# Mutations in a minibinder against a DinB family protein

The target was a DinB family protein from Planctomycetota, possibly a single domain of it, and the binder was a 64-residue minibinder. All structures and binding effects described here came from computation, and none should be taken as a measurement.

Target sequence: MASIHPELLRRPDSSEYFHYYDTYVRLVPDGRCLELLHGQVDTLKAVFSSVSEKEAMLVHAPYQWTLKQVVGHLIDTERVFADRMHRFASGETQPQTGMDQDLYVTHHDYDAPLLQSLVDELILCRQANIMLIGRLQPVAWDRQGQASAHKVSVRALIWMMVGHVIHHLNIVQKRLGRPINSL

Starting binder: MSEEYKAKVEELFSLLSRYLDGERADFTPAKRERIQAMYLEYLKHEAEENGTPFNPTANFADLF

Co-folded model of the target and the binder:
Amino acid sequence: MASIHPELLRRPDSSEYFHYYDTYVRLVPDGRCLELLHGQVDTLKAVFSSVSEKEAMLVHAPYQWTLKQVVGHLIDTERVFADRMHRFASGETQPQTGMDQDLYVTHHDYDAPLLQSLVDELILCRQANIMLIGRLQPVAWDRQGQASAHKVSVRALIWMMVGHVIHHLNIVQKRLGRPINSL
Amino acid sequence: MSEEYKAKVEELFSLLSRYLDGERADFTPAKRERIQAMYLEYLKHEAEENGTPFNPTANFADLF
Repeated sequence: MASIHPELLRRPDSSEYFHYYDTYVRLVPDGRCLELLHGQVDTLKAVFSSVSEKEAMLVHAPYQWTLKQVVGHLIDTERVFADRMHRFASGETQPQTGMDQDLYVTHHDYDAPLLQSLVDELILCRQANIMLIGRLQPVAWDRQGQASAHKVSVRALIWMMVGHVIHHLNIVQKRLGRPINSL
Repeated sequence: MSEEYKAKVEELFSLLSRYLDGERADFTPAKRERIQAMYLEYLKHEAEENGTPFNPTANFADLF
């Protein structure tokens, strides 16, 4: 944490990611990306700590995924964004394929494991990603690659990772009938 | 960008957000084909504006 210069983790320019991903990037307040990257470990625990297996299997219109499938989707994106982060930080120039999120959620059968087991897996993925991010060379933050036909920087991937979790946890809190708070 | 194009982009991004958030009941095969066509039209327009190659095999369903 203390080894990352704040200017390296500045808000990415709009040119550093596909315009649609501003849906997630805009949810991260200026100056708080690193804090939230770490703090989301505890936020994930808190959000799901009181969710029973019965509640985790509910489907709430208009959404078709169970809450377990949502956590599974967060695991999928954490892994895919981390792989891209690692590759692009290495200077990888080969275009990376996109992720069909329905294919992933269906074939991993995320309703089968216990919810708390999925939350534990997501947290371990995040902790591994924190270690990756903490050892990036300064030049690596600006490196860009291509994924799903769109250019993206290492910096933007980090902001998308944090913002994507905020996005989905806001939906989870609404589905559980809870007040929406800044995550 | 024209107001018409901006409205098309907003419509597309709204549909993408709903799909990516797991709303599936409203996404029939025919609707998915329509969204795919809208997505390729958007990508073609952006490629022309930026002077970059257009990828006609891009698929909205694997956007991430």

The site combined an aromatic stretch of the target, Phe18 to Tyr24, with loops around Gln64, Met99 and Ser148 and neighboring helices. The starting binder met it with its first helix, the following loop, part of its second helix and its C-terminal tail. Each design was made from the best one so far, called the parent, and compared with it.

## L16H

L16H was predicted to impair binding severely. Binder Leu16, in the first helix, had rested against target Tyr20, and with histidine the complex could not be modelled reliably. A polar ring was probably a poor substitute for an aliphatic side chain there.

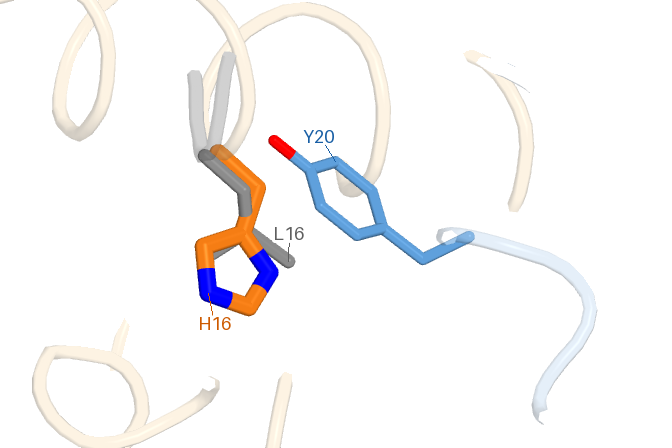
L16H beside target Tyr20, with the old side chain in gray, the new one in orange and target residues in blue. In every panel, a dashed line is a polar contact in that particular model; the text follows the consensus of the predictions, so the two can differ.

## D21H + Y42W + F64E

Predicted binding fell sharply with D21H + Y42W + F64E, and no dependable binding mode emerged. Binder Asp21 had hydrogen-bonded to target His167, and binder Tyr42 had touched target Phe18. The binder's terminal Phe64 had nestled among target Tyr24, Thr77, Phe81, Met99 and His164. Putting a charge in that largely hydrophobic pocket was a plausible cause, though it was not tested alone.

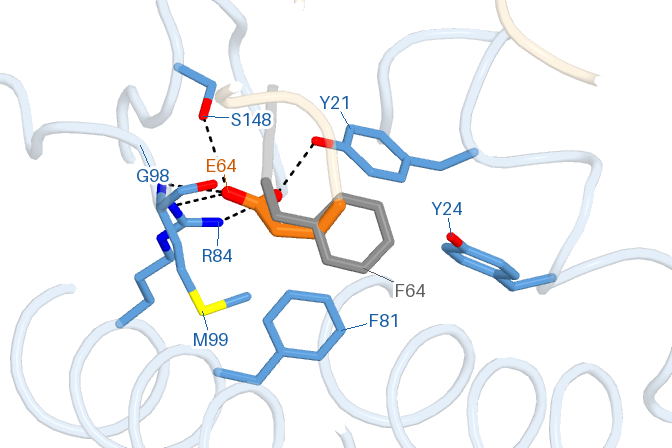
F64E with target Tyr21, Tyr24, Phe81, Arg84 and Met99.

## G22A + R32K + D62K

G22A + R32K + D62K was predicted to improve binding and became the parent. Binder Ala22 kept the loop's backbone hydrogen bond to target Gln64 and added contact with target Trp65, a suitable surface for a methyl group. Binder position 32 had no steady contact before or after.

In the binder's tail, Lys62 only grazed target Met99 and Asp100, giving up the hydrogen bonds Asp62 had made to target Met99 and Ser148. Removing a negative charge near Asp100 may have compensated. Binder Asp21 also reached target His168, and binder Arg24 gained hydrogen bonds to target Pro62 and Gln64. No single mutation could be credited.

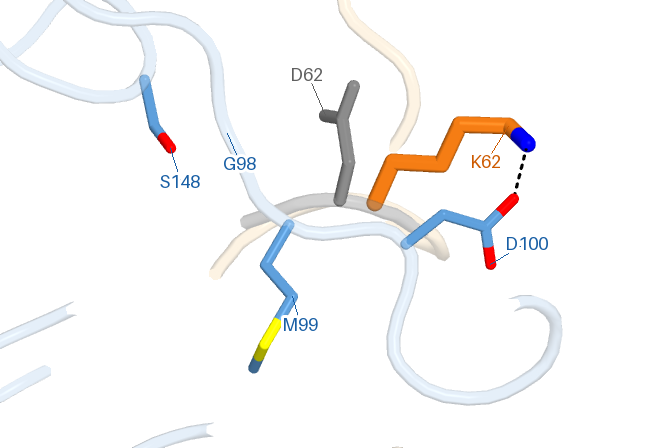
D62K with target Gly98, Met99, Asp100 and Ser148.

## F13E + E23W + L63I

With F13E + E23W + L63I, predicted binding was greatly reduced and the binder's placement became uncertain. Binder Phe13 had lain against target His19 and Tyr20, Glu23 against target Pro62 and Tyr63, and Leu63 against target Phe18 and Tyr20. A charge replacing a ring, a bulkier loop residue or altered branching in the tail could each have disturbed the fit.

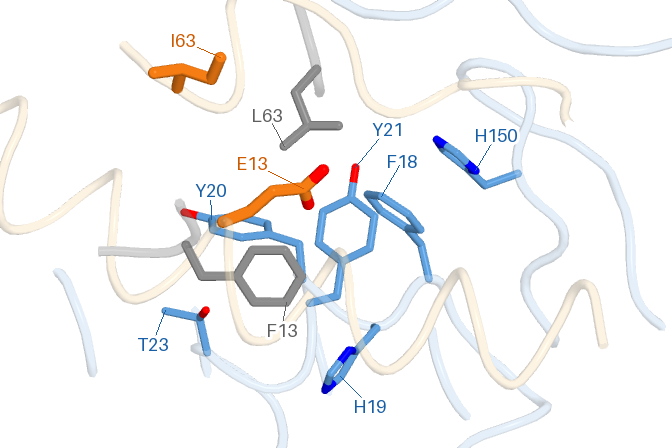
L63I and F13E laid onto the parent's pose, with target Phe18, His19, Tyr20 and Tyr21.

## L20I + D21N + Y39M

L20I + D21N + Y39M was predicted to diminish binding drastically, leaving no trustworthy complex. Binder Leu20 had contacted target Tyr20 and Gln101, while binder Tyr39 had only brushed target Phe18 and His150. Binder Asp21 had sat by target His167, His168 and Ile171. Asparagine retained its size but not its charge, which may matter beside histidines, although the other mutations could equally have been responsible.

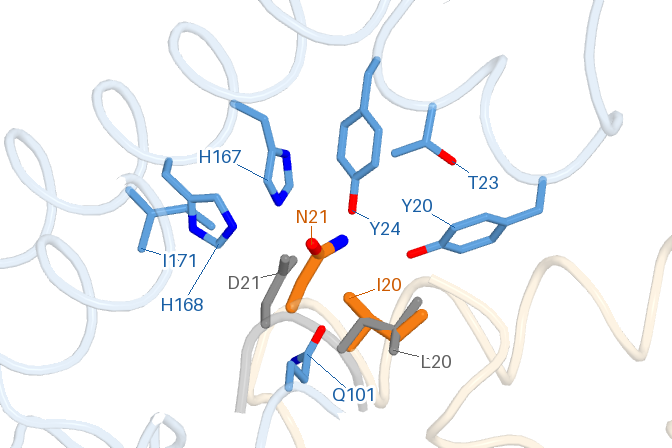
D21N and L20I with target Tyr20, Gln101, His167, His168 and Ile171.

## E23L

E23L alone was predicted to impair binding heavily. Binder Glu23 had leaned on target Pro62 and Tyr63, and leucine gave no reliable arrangement of the two proteins. Those contacts did not explain the loss, since leucine can ordinarily lie against such rings.

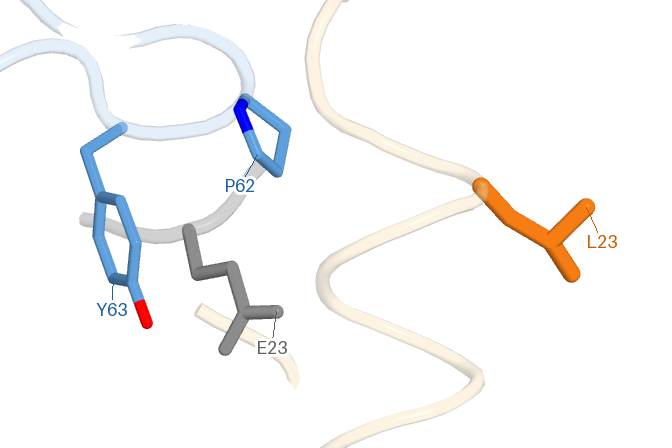
E23L laid onto the parent's pose, with target Pro62 and Tyr63.

## A22G + R24D + A25P

Predicted binding was reduced by A22G + R24D + A25P, all in the binder's loop. Gly22 lost the contact with target Trp65. Arg24 had formed a salt bridge with target Asp102 and hydrogen bonds with target Pro62 and Gln64, whereas Asp24 brought a like charge close to Asp102. Pro25 touched target Gln64 but lacked the amide hydrogen for Ala25's backbone bond to target Pro62. New contacts from binder Leu43 and Lys62 apparently did not offset these losses.

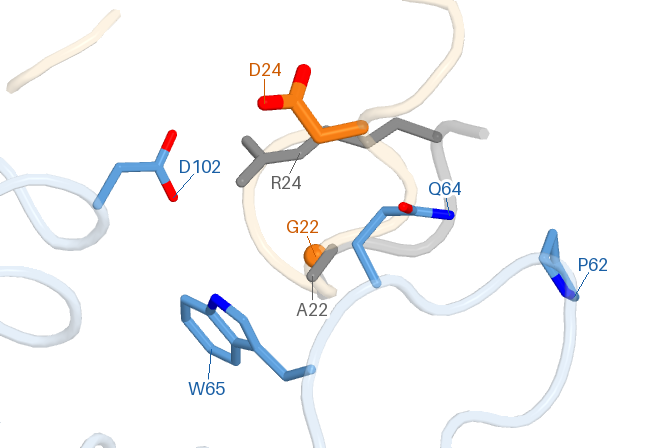
R24D and A22G with target Pro62, Gln64, Trp65 and Asp102.

## R24I + K62N + L63M

R24I + K62N + L63M was predicted to diminish binding greatly, and the binder found no convincing position. Isoleucine could not make binder Arg24's salt bridge to target Asp102, and binder Lys62 had little contact to lose. Methionine may have fitted target Phe18 and Tyr20 less well than binder Leu63, but the effects could not be separated.

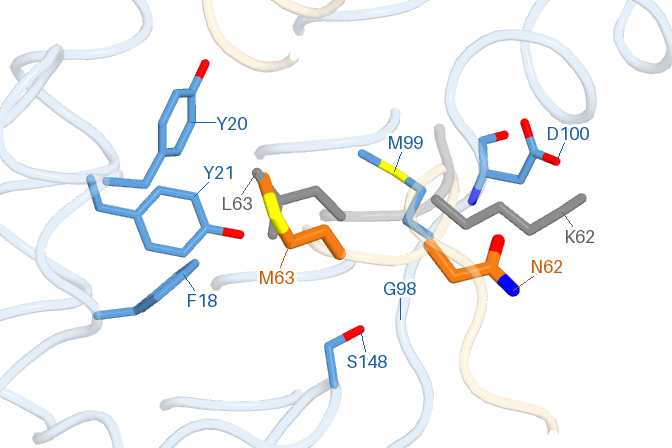
L63M and K62N with target Phe18, Tyr20, Tyr21, Met99 and Asp100.

## R24D + F64I

Predicted binding was improved by R24D + F64I, which was carried forward. Binder Ile64 kept hydrophobic contact with target Tyr21, Tyr24, Phe81 and Met99, along with backbone hydrogen bonds to target Arg84 and Ser148. Unlike phenylalanine, it did not reach target His73, Thr77 or His164.

Binder Asp24 only skimmed target Pro62 and Gln64, and this time showed no close approach to target Asp102. Binder Lys62 settled against target Gly98 and Met99, and binder Leu43 met target His150, while the first helix lost some contacts. The smaller terminal residue may have let the tail seat better, but neither mutation was isolated. The arginine salt bridge was evidently dispensable in this combination.

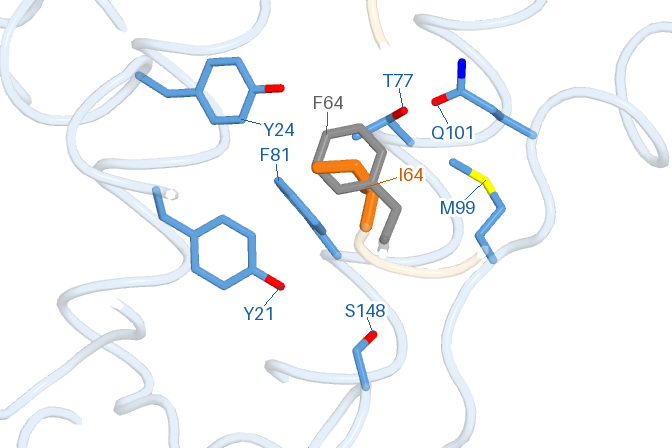
F64I with target Tyr21, Tyr24, Thr77, Phe81 and Met99.

## E23F

E23F was predicted to impair binding severely, with no credible complex. An aromatic ring might have been expected to suit target Pro62 and Tyr63, the neighbors of binder Glu23, yet it fared as poorly as leucine. Glutamate's charge or its influence on the loop's shape may have mattered more than added hydrophobic surface.

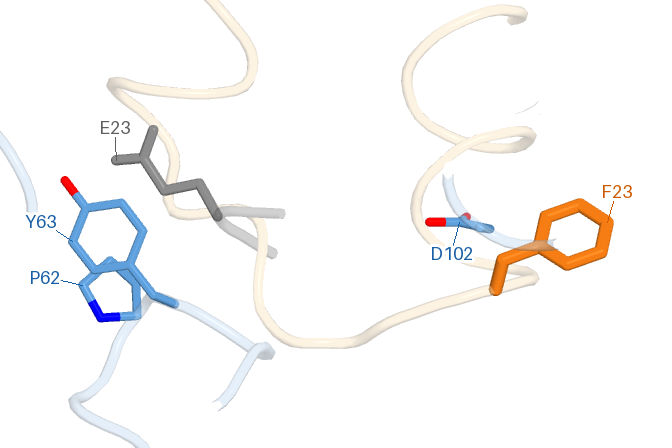
E23F laid onto the parent's pose, with target Pro62, Tyr63 and Asp102.

## Y19R + K62W + I64T

Y19R + K62W + I64T greatly reduced predicted binding and left the binding mode unresolved. Binder Tyr19 had hydrogen-bonded to target Asp102, and binder Lys62 had run along target Gly98 to Asp100. Arginine could in principle pair with Asp102, but tryptophan may have crowded that loop, and threonine offered the pocket around target Phe81 less hydrophobic surface than binder Ile64.

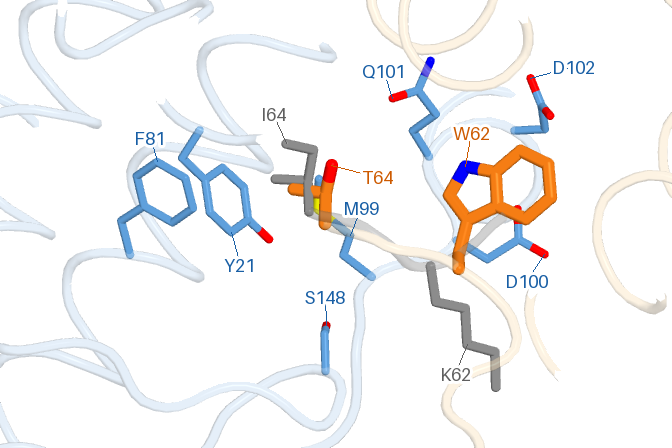
I64T and K62W with target Tyr21, Phe81, Met99 and Asp100.

## D21W + K62H + I64W

For D21W + K62H + I64W, predicted binding dropped steeply, and the binder could not be placed with confidence. The mutations removed binder Asp21's carboxylate from beside target His167, shortened the side chain along target Gly98 to Asp100, and enlarged the one facing target Phe81. Either tryptophan could have been too bulky.

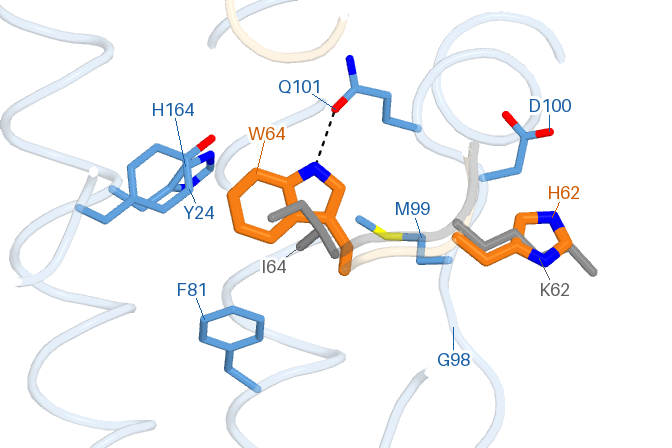
I64W and K62H with target Tyr24, Phe81, Met99, Asp100 and His164.

## N50H

N50H left predicted binding essentially unchanged and was not kept. Neither side chain at this position in the binder's second helix made steady contact with the target, consistent with the neutral result.

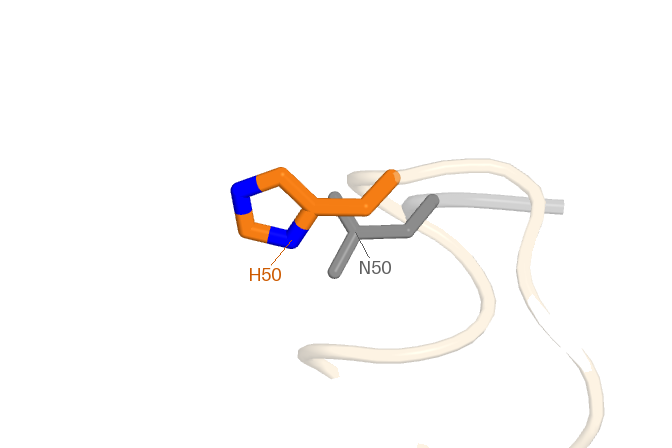
N50H, with no target residue close enough to be drawn.

## L16I

L16I was predicted to boost binding and became the parent. Like leucine, binder Ile16 rested against target Tyr20. Elsewhere, binder Ile64 gained contact with target Thr77 but lost its backbone hydrogen bond to target Ser148, and binder Ser17 lost its own to target Tyr20. The contacts gave no clear reason for the gain. Together with L16H, the result suggested a preference for an aliphatic side chain, with isoleucine's shape fitting better.

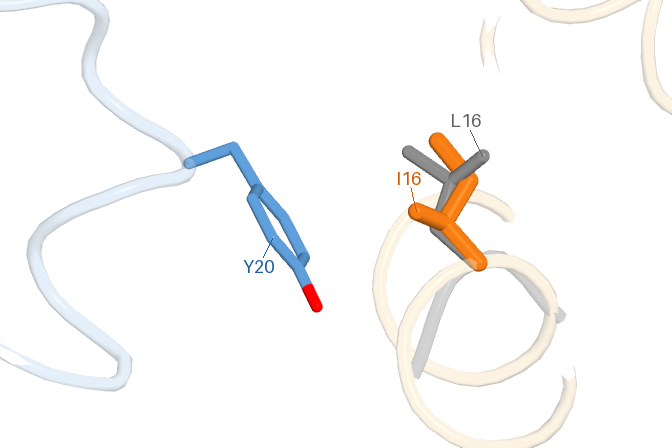
L16I beside target Tyr20.

## Y42I + L63Y

Y42I + L63Y was predicted to diminish binding sharply, and no well-defined complex resulted. Binder Tyr42 and Leu63 had both touched target Phe18, with Leu63 also meeting target Tyr20 and Tyr21. Removing a ring from the helix while adding one to the tail may have spoiled the fit around this aromatic cluster.

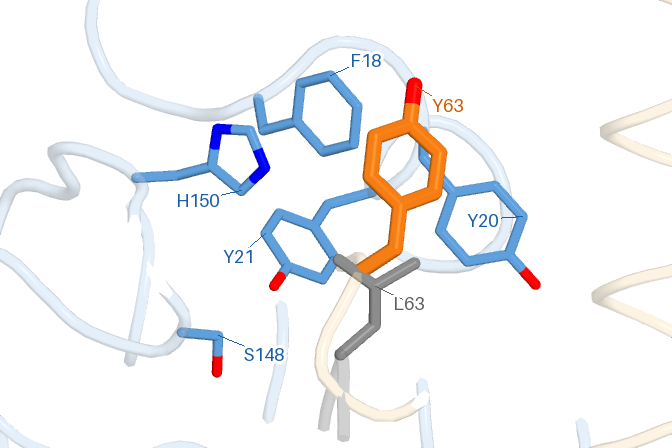
L63Y laid onto the parent's pose, with target Phe18, Tyr20, Tyr21, Ser148 and His150.

## L63K

Predicted binding was severely reduced by L63K alone, again without a reliable placement. Binder Leu63 had sat among target Phe18, Tyr20 and Tyr21, its backbone hydrogen-bonded to target Tyr21 and Ser148. Lysine was probably too polar for that setting. Isoleucine, methionine and tyrosine had also appeared in much poorer designs, so shape may have mattered too, though each came with other mutations.

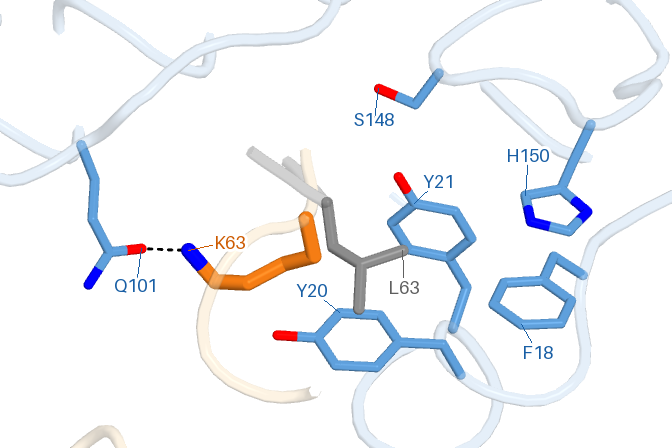
L63K with target Phe18, Tyr20, Tyr21 and Ser148.

## L20Q + A22N + E23A

L20Q + A22N + E23A was predicted to impair binding greatly, although a complex could still be modelled. Binder Gln20 kept its contact with target Tyr20 and its backbone hydrogen bond to target Gln101, but no longer lay against the latter. Binder Asn22 preserved alanine's contacts, while binder Ala23 retained target Tyr63 and lost target Pro62. Binder Tyr19 and Ile64 gained backbone hydrogen bonds. These modest shifts did not account for so large a decline.

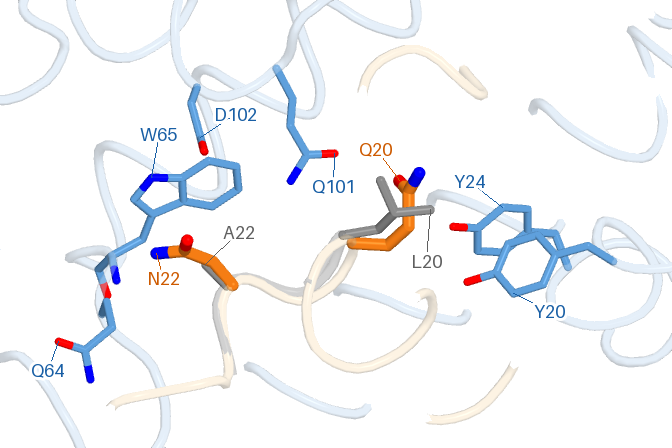
L20Q and A22N with target Tyr20, Gln64, Trp65 and Gln101.

## The resulting binder

The best design was the one made by L16I, carrying L16I + G22A + R24D + R32K + D62K + F64I relative to the start. Its predicted binding was greatly improved over the starting binder's, and its interface was modelled with confidence.

Final binder: MSEEYKAKVEELFSLISRYLDAEDADFTPAKKERIQAMYLEYLKHEAEENGTPFNPTANFAKLI

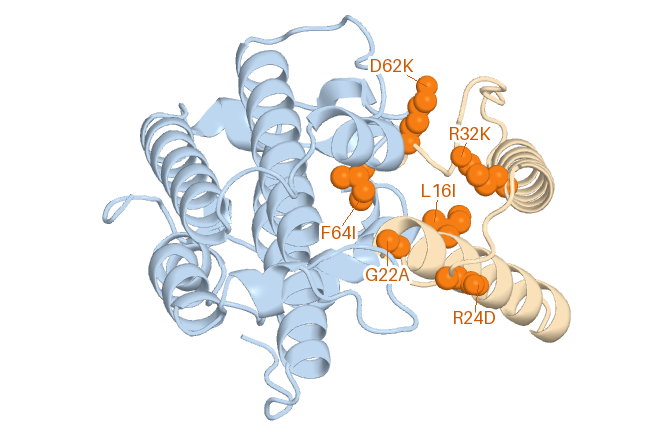
The whole final complex, with the target in pale blue, the binder in pale orange and side chains that differ from the start as orange spheres.

## What this target wants from a binder

The predictions favored hydrophobic cover for the target's aromatic stretch: binder Phe13, Ile16 and Leu20 on target Tyr20, and binder Tyr39, Tyr42 and Leu43 on target Phe18. In the binder's tail, they favored Leu63 among those rings and Ile64 in the pocket formed by target Tyr24, Thr77, Phe81 and Met99, with the tail's backbone hydrogen-bonded to target Tyr21, Arg84 and Ser148.

Around this core, the preferred design had binder Asp21 at target His167, a small Ala22 at target Trp65, Glu23 at target Pro62 and Tyr63, and Lys62 along target Gly98 to Asp100. It did not need arginine at binder position 24.

The clearest things to avoid, each predicted to impair binding on its own, were histidine at binder position 16, leucine or phenylalanine at 23, and lysine at 63. Replacing binder Asp21, or putting a polar residue or tryptophan at binder position 64, also looked unfavorable, but that evidence came only from combined mutations.